Client: Which surface of the target does the binder cover?

Consultant: The end of a helix, the loop after it, and neighboring strand and loop residues on the SUEL-type lectin domain of Arabidopsis thaliana beta-galactosidase 14.

Client: Here is the target: KDMRLKAVMRCPPEKQMVEVQFASFGDPTGTCGNFTMGKCSASKSKEVVEKECLGRNYCSIVVARETFGDKGCPEIVKTLAVQVKCE

And the starting nanobody: QLQLQESGPGLVKPSETLSLTCTVSGGSVSDVHYFWSWIRQPPGKGLEWIGHINHNGSTKYNPSLKNRVTISVDTSKNQFSLKLSSVTAADTAVYYCAREIIRNRKIDSRGQGTLVTVSS

The predicted pose of the binder on its target:
């Protein structure tokens, strides 16, 4: 059974994710609608989220450096902030 | 340059399954920014959206057709397909495959269309 940390995004019934409005794996701050990207954001953050989530009602992303191909800021524990638009 | 080409039988008997395939060239069904869509136009009527699929196999269907429609994608052949079960004469139409931009839901390319007639 998979024990890894995952971020789950889900739209209301009958809607699909049509835009990734914010994505940062690194050191983001803030809350939904008001996220700010820190200096340790993985460069492929948006690309990875788009690949997994666009056009879907539900997606799940393993929150790990391997998922994002990320080697930056090795001394911090990175987190993932994502904001999507459903339609 | 992107091309979409519908293929499949042009005549289907009532109660059987209509089956069409769209072959994509000059682009990829694996592109994350697009839905791959089926639409149809019955004689003398407007265009009707049937449904779409994305690169991961996620689908959405017109509620009026939902229980009879299956759309699938075959990334190895760069194709996507439509199956419409239990057809009646009301399903006679020109069927088009199309590329739909996910961000704005607009169709930016469409095949030439293929007439499918449902008749005994």
């Amino acid at each position: 059974k998979d024990m890894r940390l995952k971020a789950v995004m889900r739209c209301p019934p009958e809607k699909q994710m049509v835009e990734v409005q914010f994505a940062s794996f690194g050191d983001p701050t803030g809350t939904c609608g008001n996220f700010t990207m820190g200096k340790c954001s993985a460069s492929k953050s948006k690309e990875v989220v788009e690949k997994e989530c666009l056009g879907r009602n539900y997606c799940s992303i393993v929150v790990a450096r391997e998922t994002f191909g990320d080697k930056g800021c090795p001394e911090i524990v990175k987190t993932l902030a994502v904001q999507v638009k459903c339609e | 340059q992107l091309q979409l080409q519908e293929s499949g039988p042009g005549l289907v008997k009532p109660s059987e399954t209509l089956s069409l395939t769209c072959t994509v060239s000059g682009g990829s069904v694996s592109d994350v920014h697009y839905f791959w869509s089926w639409i149809r136009q019955p004689p003398g009527k407007g265009l009707e959206w049937i449904g779409h699929i994305n690169h991961n196999g996620s689908t959405k269907y017109n509620p009026s057709l939902k229980n009879r429609v299956t759309i699938s994608v075959d990334t190895s052949k760069n194709q996507f397909s439509l199956k419409l079960s239990s057809v009646t004469a009301a399903d006679t139409a020109v069927y088009y495959c199309a590329r739909e931009i996910i961000r704005n839901r607009k169709i930016d390319s469409r095949g030439q269309g293929t007439l499918v007639t449902v008749s005994s």

Consultant: All structures and binding effects here are computed, and only experiments could confirm them. Numbering runs sequentially along each chain, without an antibody scheme.

Client: The first design changes binder histidine 33 to tyrosine, serine 58 to glycine, lysine 60 to arginine and arginine 103 to lysine. What happens?

Consultant: Initially, His33 grazes target Glu50 and Leu54, Ser58 and Lys60 hydrogen-bond to the target backbone at Gly55 and Glu14 respectively, and Arg103 pairs with target Glu19. The combination is predicted to improve binding and becomes the parent sequence. Tyr33 hydrogen-bonds to Glu50 and packs against Leu54, and Lys103 keeps the salt bridge. Both bonds to the target backbone go, but binder Thr59's backbone gains one to target Gln16. No single substitution can take the credit.

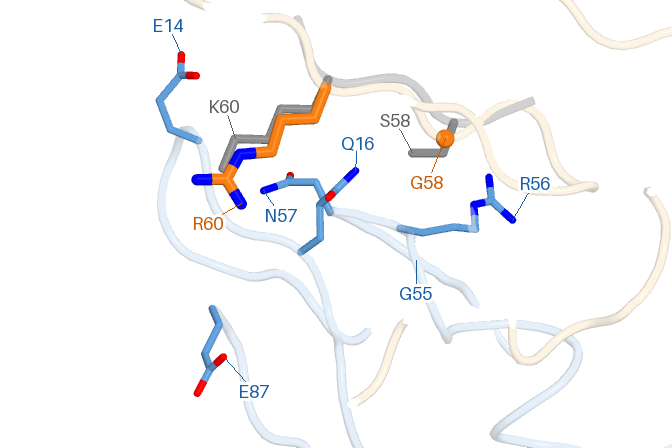
Lysine 60 to arginine and serine 58 to glycine near target Glu14, Gln16 and Gly55, with old side chains gray, new ones orange and target residues blue. Only one of the repeated predictions is pictured each time, with dashes for its possible hydrogen bonds; some don't hold up in repeat predictions, and the text doesn't count them.

Client: And asparagine 54 to alanine, in CDR2? Asn54 hydrogen-bonds to target Leu54's backbone and rests against Gly55.

Consultant: The modelled interaction gets much stronger, and this becomes the parent sequence. Ala54 still touches Gly55, while binder Asn56 gains hydrogen bonds to target Glu52, Leu54 and Arg56. The smaller side chain probably lets Asn56 settle against the helix end.

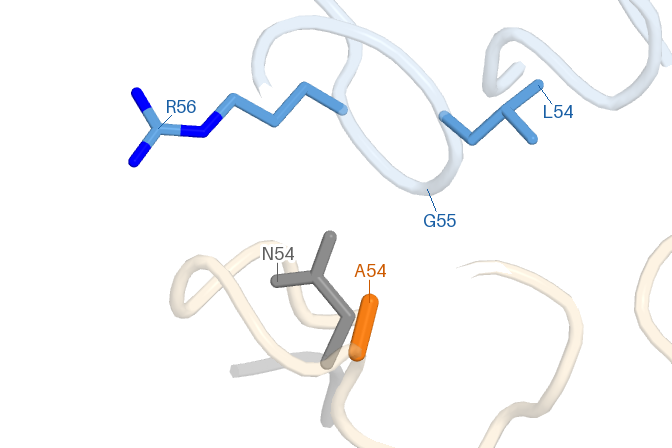
Asparagine 54 to alanine beside target Leu54, Gly55 and Arg56.

Client: What about valine 29 to isoleucine, tyrosine 33 to histidine, lysine 103 to arginine and lysine 106 to arginine?

Consultant: Val29 and Lys106 have no lasting contacts; Tyr33 meets target Glu50 and Leu54, and Lys103 target Glu19. This design scores below the parent sequence. Arg103 keeps the salt bridge, and His33 bonds to Glu50 but lacks tyrosine's packing. That loss may be responsible, though it isn't isolated.

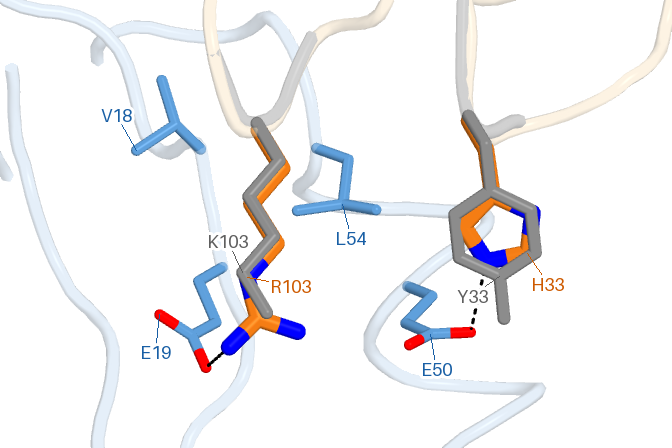
Tyrosine 33 to histidine and lysine 103 to arginine near target Glu19, Glu50 and Leu54.

Client: Lysine 103 to asparagine replaces target Glu19's salt-bridge partner. How does it fare?

Consultant: It is predicted to impair binding. Asn103 only brushes target Val18 and Glu87, presumably because a short, neutral amide cannot replace a long, positive side chain beside glutamate.

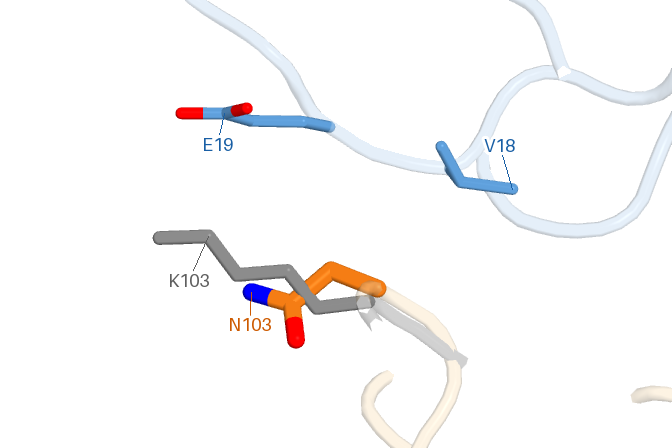
Lysine 103 to asparagine beside target Val18 and Glu19.

Client: And arginine 60 to asparagine? Arg60 lies against target Gln16.

Consultant: That is a far poorer predicted binder. Asn60 hydrogen-bonds to Gln16, but binder His52 and Thr59 lose their bonds to it. The new bond seems to come at the expense of an existing network.

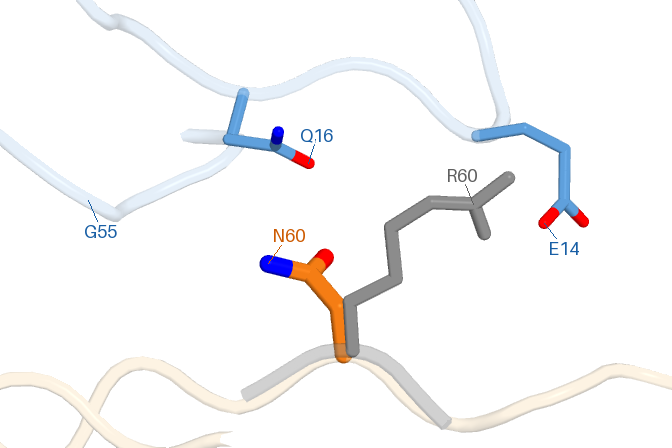
Arginine 60 to asparagine near target Glu14, Gln16 and Gly55.

Client: Binder Phe35 touches target Gln16 and Gly55. What does phenylalanine 35 to leucine do?

Consultant: Predicted binding is about the same, so the parent sequence stays. Leu35 hardly reaches Gly55, but binder Val32 and His55 gain packing against target Leu54, which may compensate.

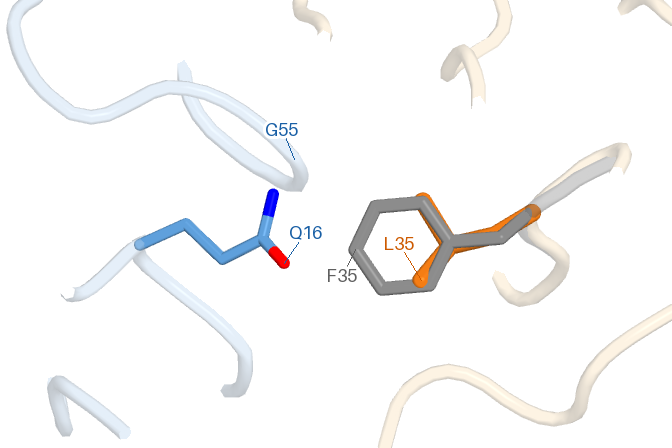
Phenylalanine 35 to leucine beside target Gln16 and Gly55.

Client: What about asparagine 56 to tyrosine?

Consultant: Asn56 hydrogen-bonds to the target backbone at Lys51, Glu52 and Leu54, and its own backbone bonds to target Arg56. The substitution is strongly disfavored by the calculation. Tyr56 bonds to target Gly55's backbone and leans on Arg56, but the original bonds vanish. A compact amide likely suits the exposed backbone at a helix end better than a ring.

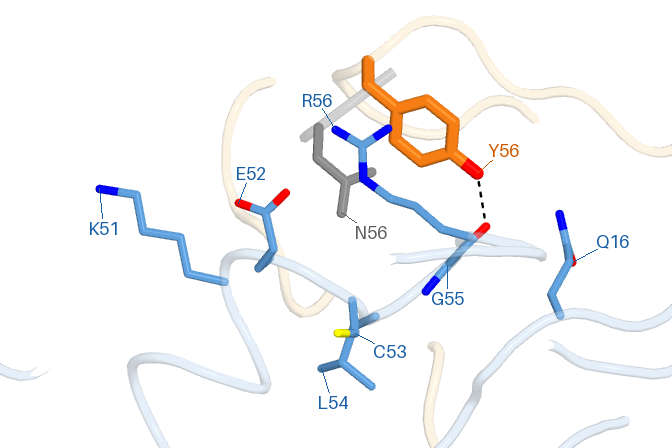
Asparagine 56 to tyrosine alongside target Lys51 through Arg56.

Client: Suppose we combine valine 29 to isoleucine, alanine 54 to arginine, histidine 55 to phenylalanine and glycine 58 to asparagine?

Consultant: Val29 has no stable partner, Ala54 touches target Gly55, His55 bonds to target Lys51's backbone, and Gly58 skims the surface. The design scores far below the parent sequence. Arg54 bonds to the target backbone at Glu50, Lys51 and Leu54, and Asn58 to target Arg56, but Phe55 loses histidine's bond and binder Asn56 loses those to Lys51 and Glu52. Arginine may be displacing Asn56, though the other substitutions could contribute.

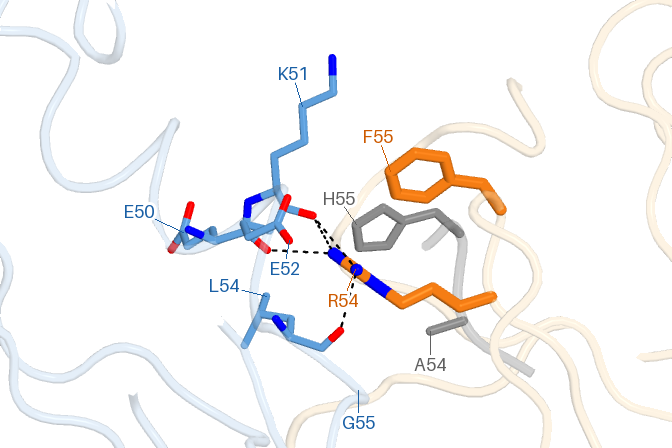
Alanine 54 to arginine and histidine 55 to phenylalanine near target Glu50, Lys51 and Leu54.

Client: And asparagine 56 to tryptophan, where the amide bonds to the target's helix end?

Consultant: The modelled interaction gets much weaker. Trp56 keeps only the packing against target Arg56, and binder His52 and His55 lose their hydrogen bonds too. As with tyrosine, bulk appears to unseat CDR2.

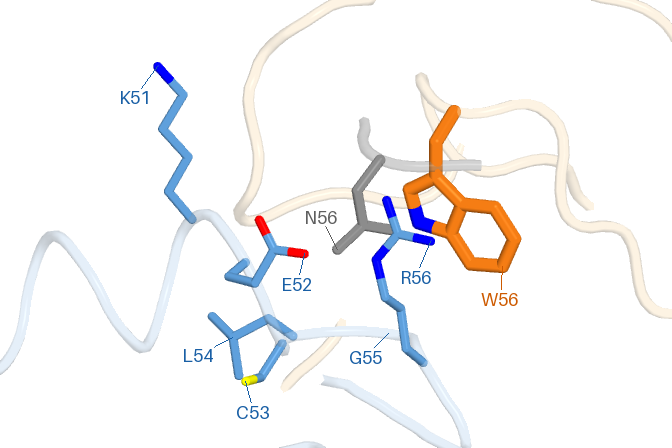
Asparagine 56 to tryptophan alongside target Lys51 through Arg56.

Client: In CDR1, Val32 rests on target Lys51. What about valine 32 to tyrosine?

Consultant: It scores about level with the parent sequence and isn't kept. Tyr32 also reaches target Glu50; the contacts don't explain why that brings no gain.

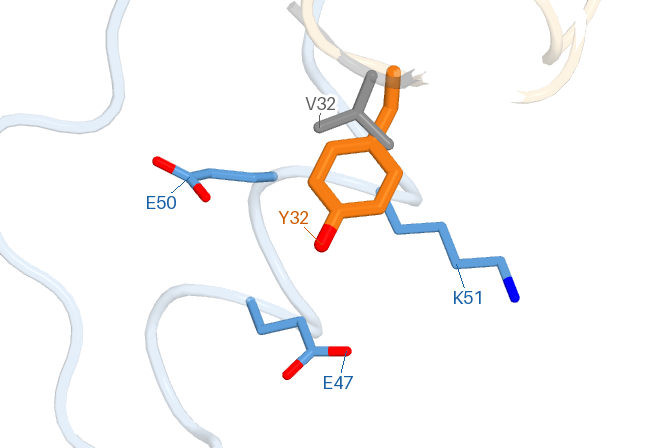
Valine 32 to tyrosine near target Glu47, Glu50 and Lys51.

Client: And histidine 55 to phenylalanine alone? His55 touches target Lys51 and bonds to its backbone.

Consultant: Predicted binding is essentially unchanged, and histidine stays. Phe55 merely grazes Lys51, suggesting that this hydrogen bond is dispensable.

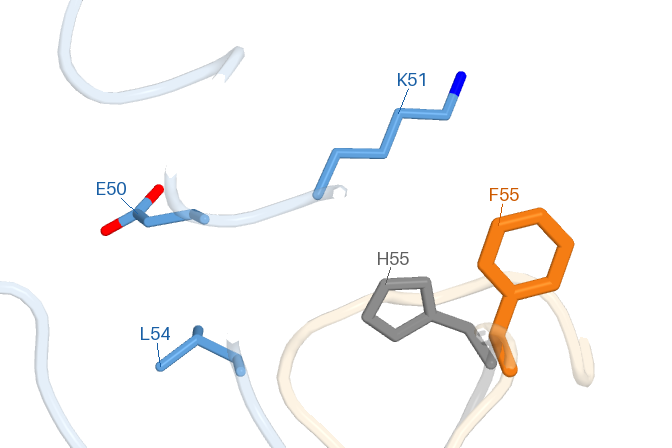
Histidine 55 to phenylalanine near target Glu50, Lys51 and Leu54.

Client: In CDR3, Ile102 sits against target Val18 and Leu54. What does isoleucine 102 to methionine do?

Consultant: It is favored by the calculation and joins the parent sequence. Met102 keeps both partners, while binder Phe35, His55 and Lys103 gain packing against target Val18, Leu54 and Glu19 respectively. A flexible, unbranched chain may fit this hydrophobic patch while letting its neighbors draw closer.

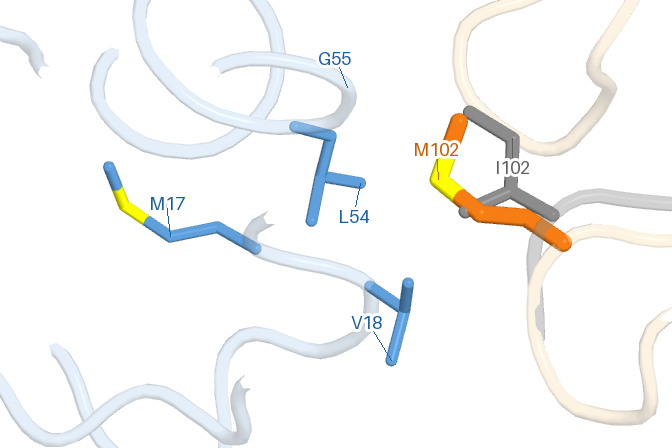
Isoleucine 102 to methionine beside target Val18 and Leu54.

Client: And arginine 105 to valine? Arg105 hydrogen-bonds to target Glu87's backbone.

Consultant: That is a poorer predicted binder. Val105 scarcely meets Glu87, and its short, nonpolar side chain cannot supply the bond, which is the likely cost.

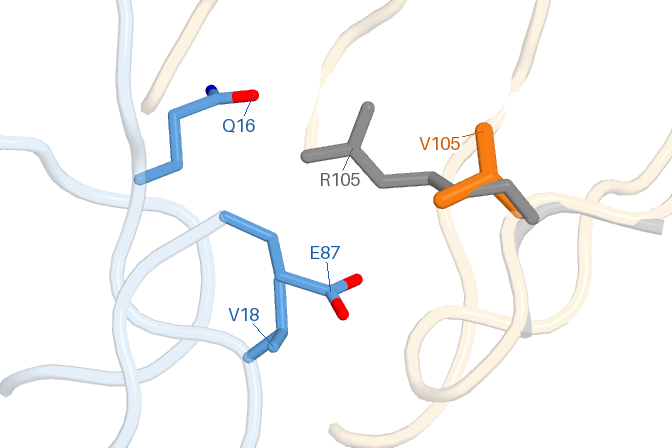
Arginine 105 to valine near target Gln16, Val18 and Glu87.

Client: What about lysine 103 to tyrosine? Lys103 now both packs against and pairs with target Glu19.

Consultant: The modelled interaction gets weaker. Tyr103 leaves Glu19 and only skims target Glu87. As with asparagine, losing the positive charge probably matters.

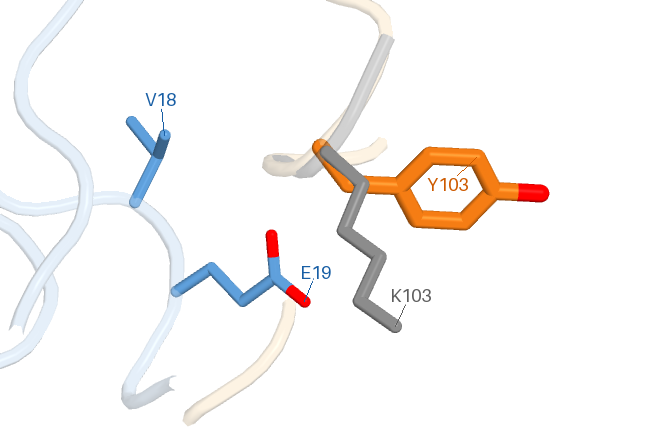
Lysine 103 to tyrosine beside target Val18 and Glu19.

Client: Suppose histidine 52, histidine 55, asparagine 56 and arginine 105 all change to tyrosine?

Consultant: On the target, they hydrogen-bond to Gln16, Lys51, the helix end and Glu87 respectively. This design is predicted to impair binding severely. Its placement is too uncertain to describe new contacts. Tyr56 is a plausible contributor, given its earlier result alone.

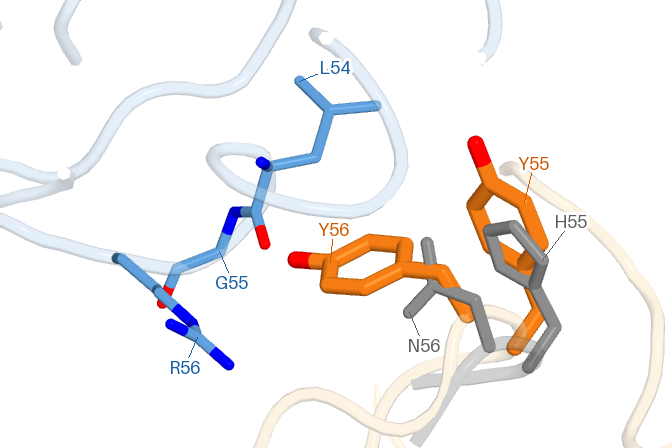
Asparagine 56 to tyrosine and histidine 55 to tyrosine near target Leu54, Gly55 and Arg56, with the old binder overlaid on the new pose.

Client: And arginine 105 to lysine, at the bond to target Glu87's backbone?

Consultant: The calculation has no clear preference, so arginine stays. Lys105 only brushes target Val18 and Glu87. Since both valine and lysine lose the bond, positive charge or length may matter more than the bond itself.

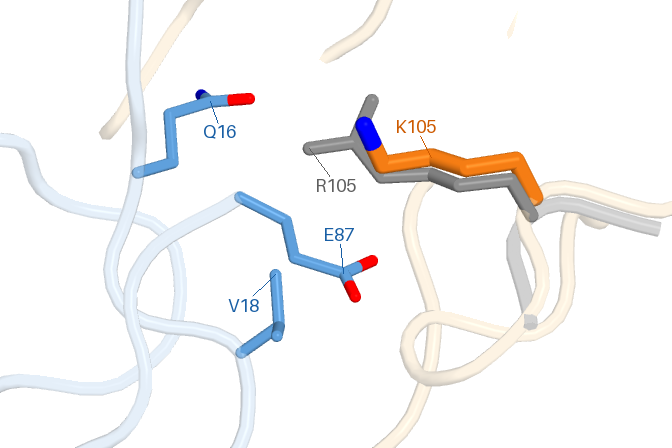
Arginine 105 to lysine near target Gln16, Val18 and Glu87.

Client: What about phenylalanine 35 to tyrosine? The ring now touches target Gln16, Val18 and Gly55.

Consultant: It scores below the parent sequence. Tyr35 hydrogen-bonds to Gln16 but stops packing against it and Val18, and binder Lys103 loses its salt bridge. Accommodating the hydroxyl may shift the binder.

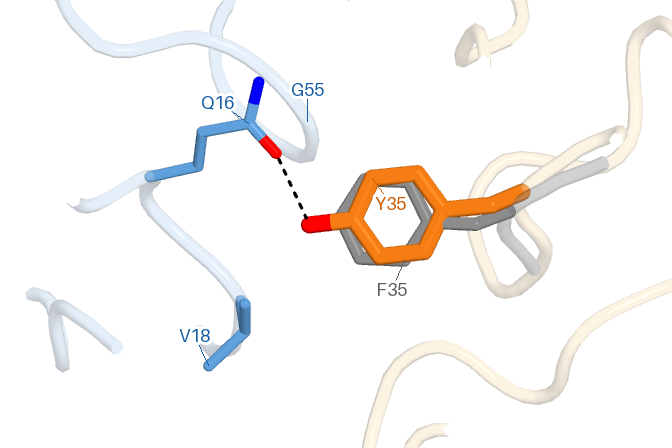
Phenylalanine 35 to tyrosine beside target Gln16, Val18 and Gly55.

Client: And glycine 58 to leucine? Gly58 lightly touches target Gln16, Gly55 and Arg56.

Consultant: It is heavily disfavored by the calculation, with no reliable binding geometry. Leucine may lack room against the target loop, but there are no contacts to confirm that.

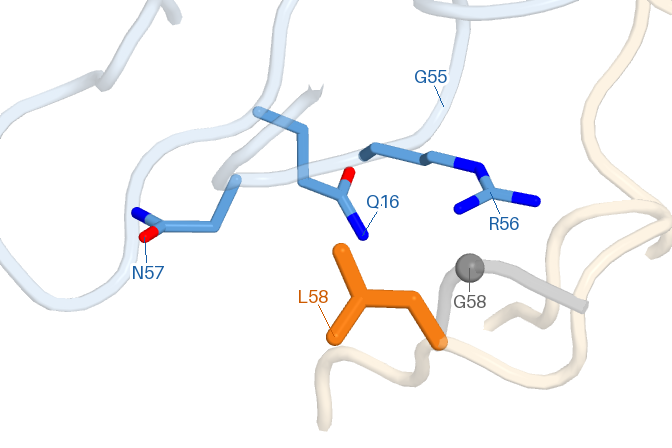
Glycine 58 to leucine near target Gln16, Gly55 and Arg56.

Client: Which design comes out best overall?

Consultant: The Met102 design, which also carries Tyr33, Ala54, Gly58, Arg60 and Lys103. It is a far better predicted binder than the start, with a confidently modelled interface. Its sequence is: QLQLQESGPGLVKPSETLSLTCTVSGGSVSDVYYFWSWIRQPPGKGLEWIGHIAHNGGTRYNPSLKNRVTISVDTSKNQFSLKLSSVTAADTAVYYCAREIMKNRKIDSRGQGTLVTVSS

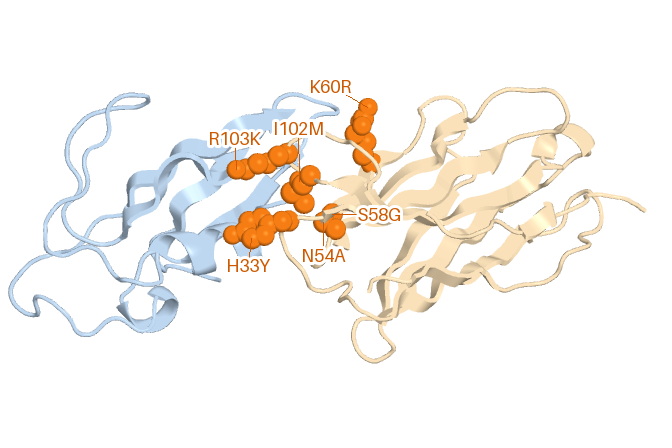
The whole final complex, with the target pale blue, the binder pale orange and side chains that differ from the start as orange spheres.

Client: So what does this target want from a binder?

Consultant: The predictions favor a compact CDR2: Asn56 bonding to the target's helix end, small residues at 54 and 58, and His52, Thr59 and Arg60 surrounding target Gln16. They favor methionine at binder position 102 against target Val18 and Leu54, a nonpolar side chain at 35, and probably tyrosine at 33. Long, positive side chains suit 103 and 105, near target Glu19 and Glu87, while 32 and 55 tolerate the aromatic replacements tried.

They disfavor large rings at binder position 56, leucine at 58, asparagine at 60, tyrosine at 35, neutral replacements at 103 or 105, and probably bulk at 54. On this surface, a new hydrogen bond seems a poor trade when it disrupts the network around binder Asn56 or target Gln16.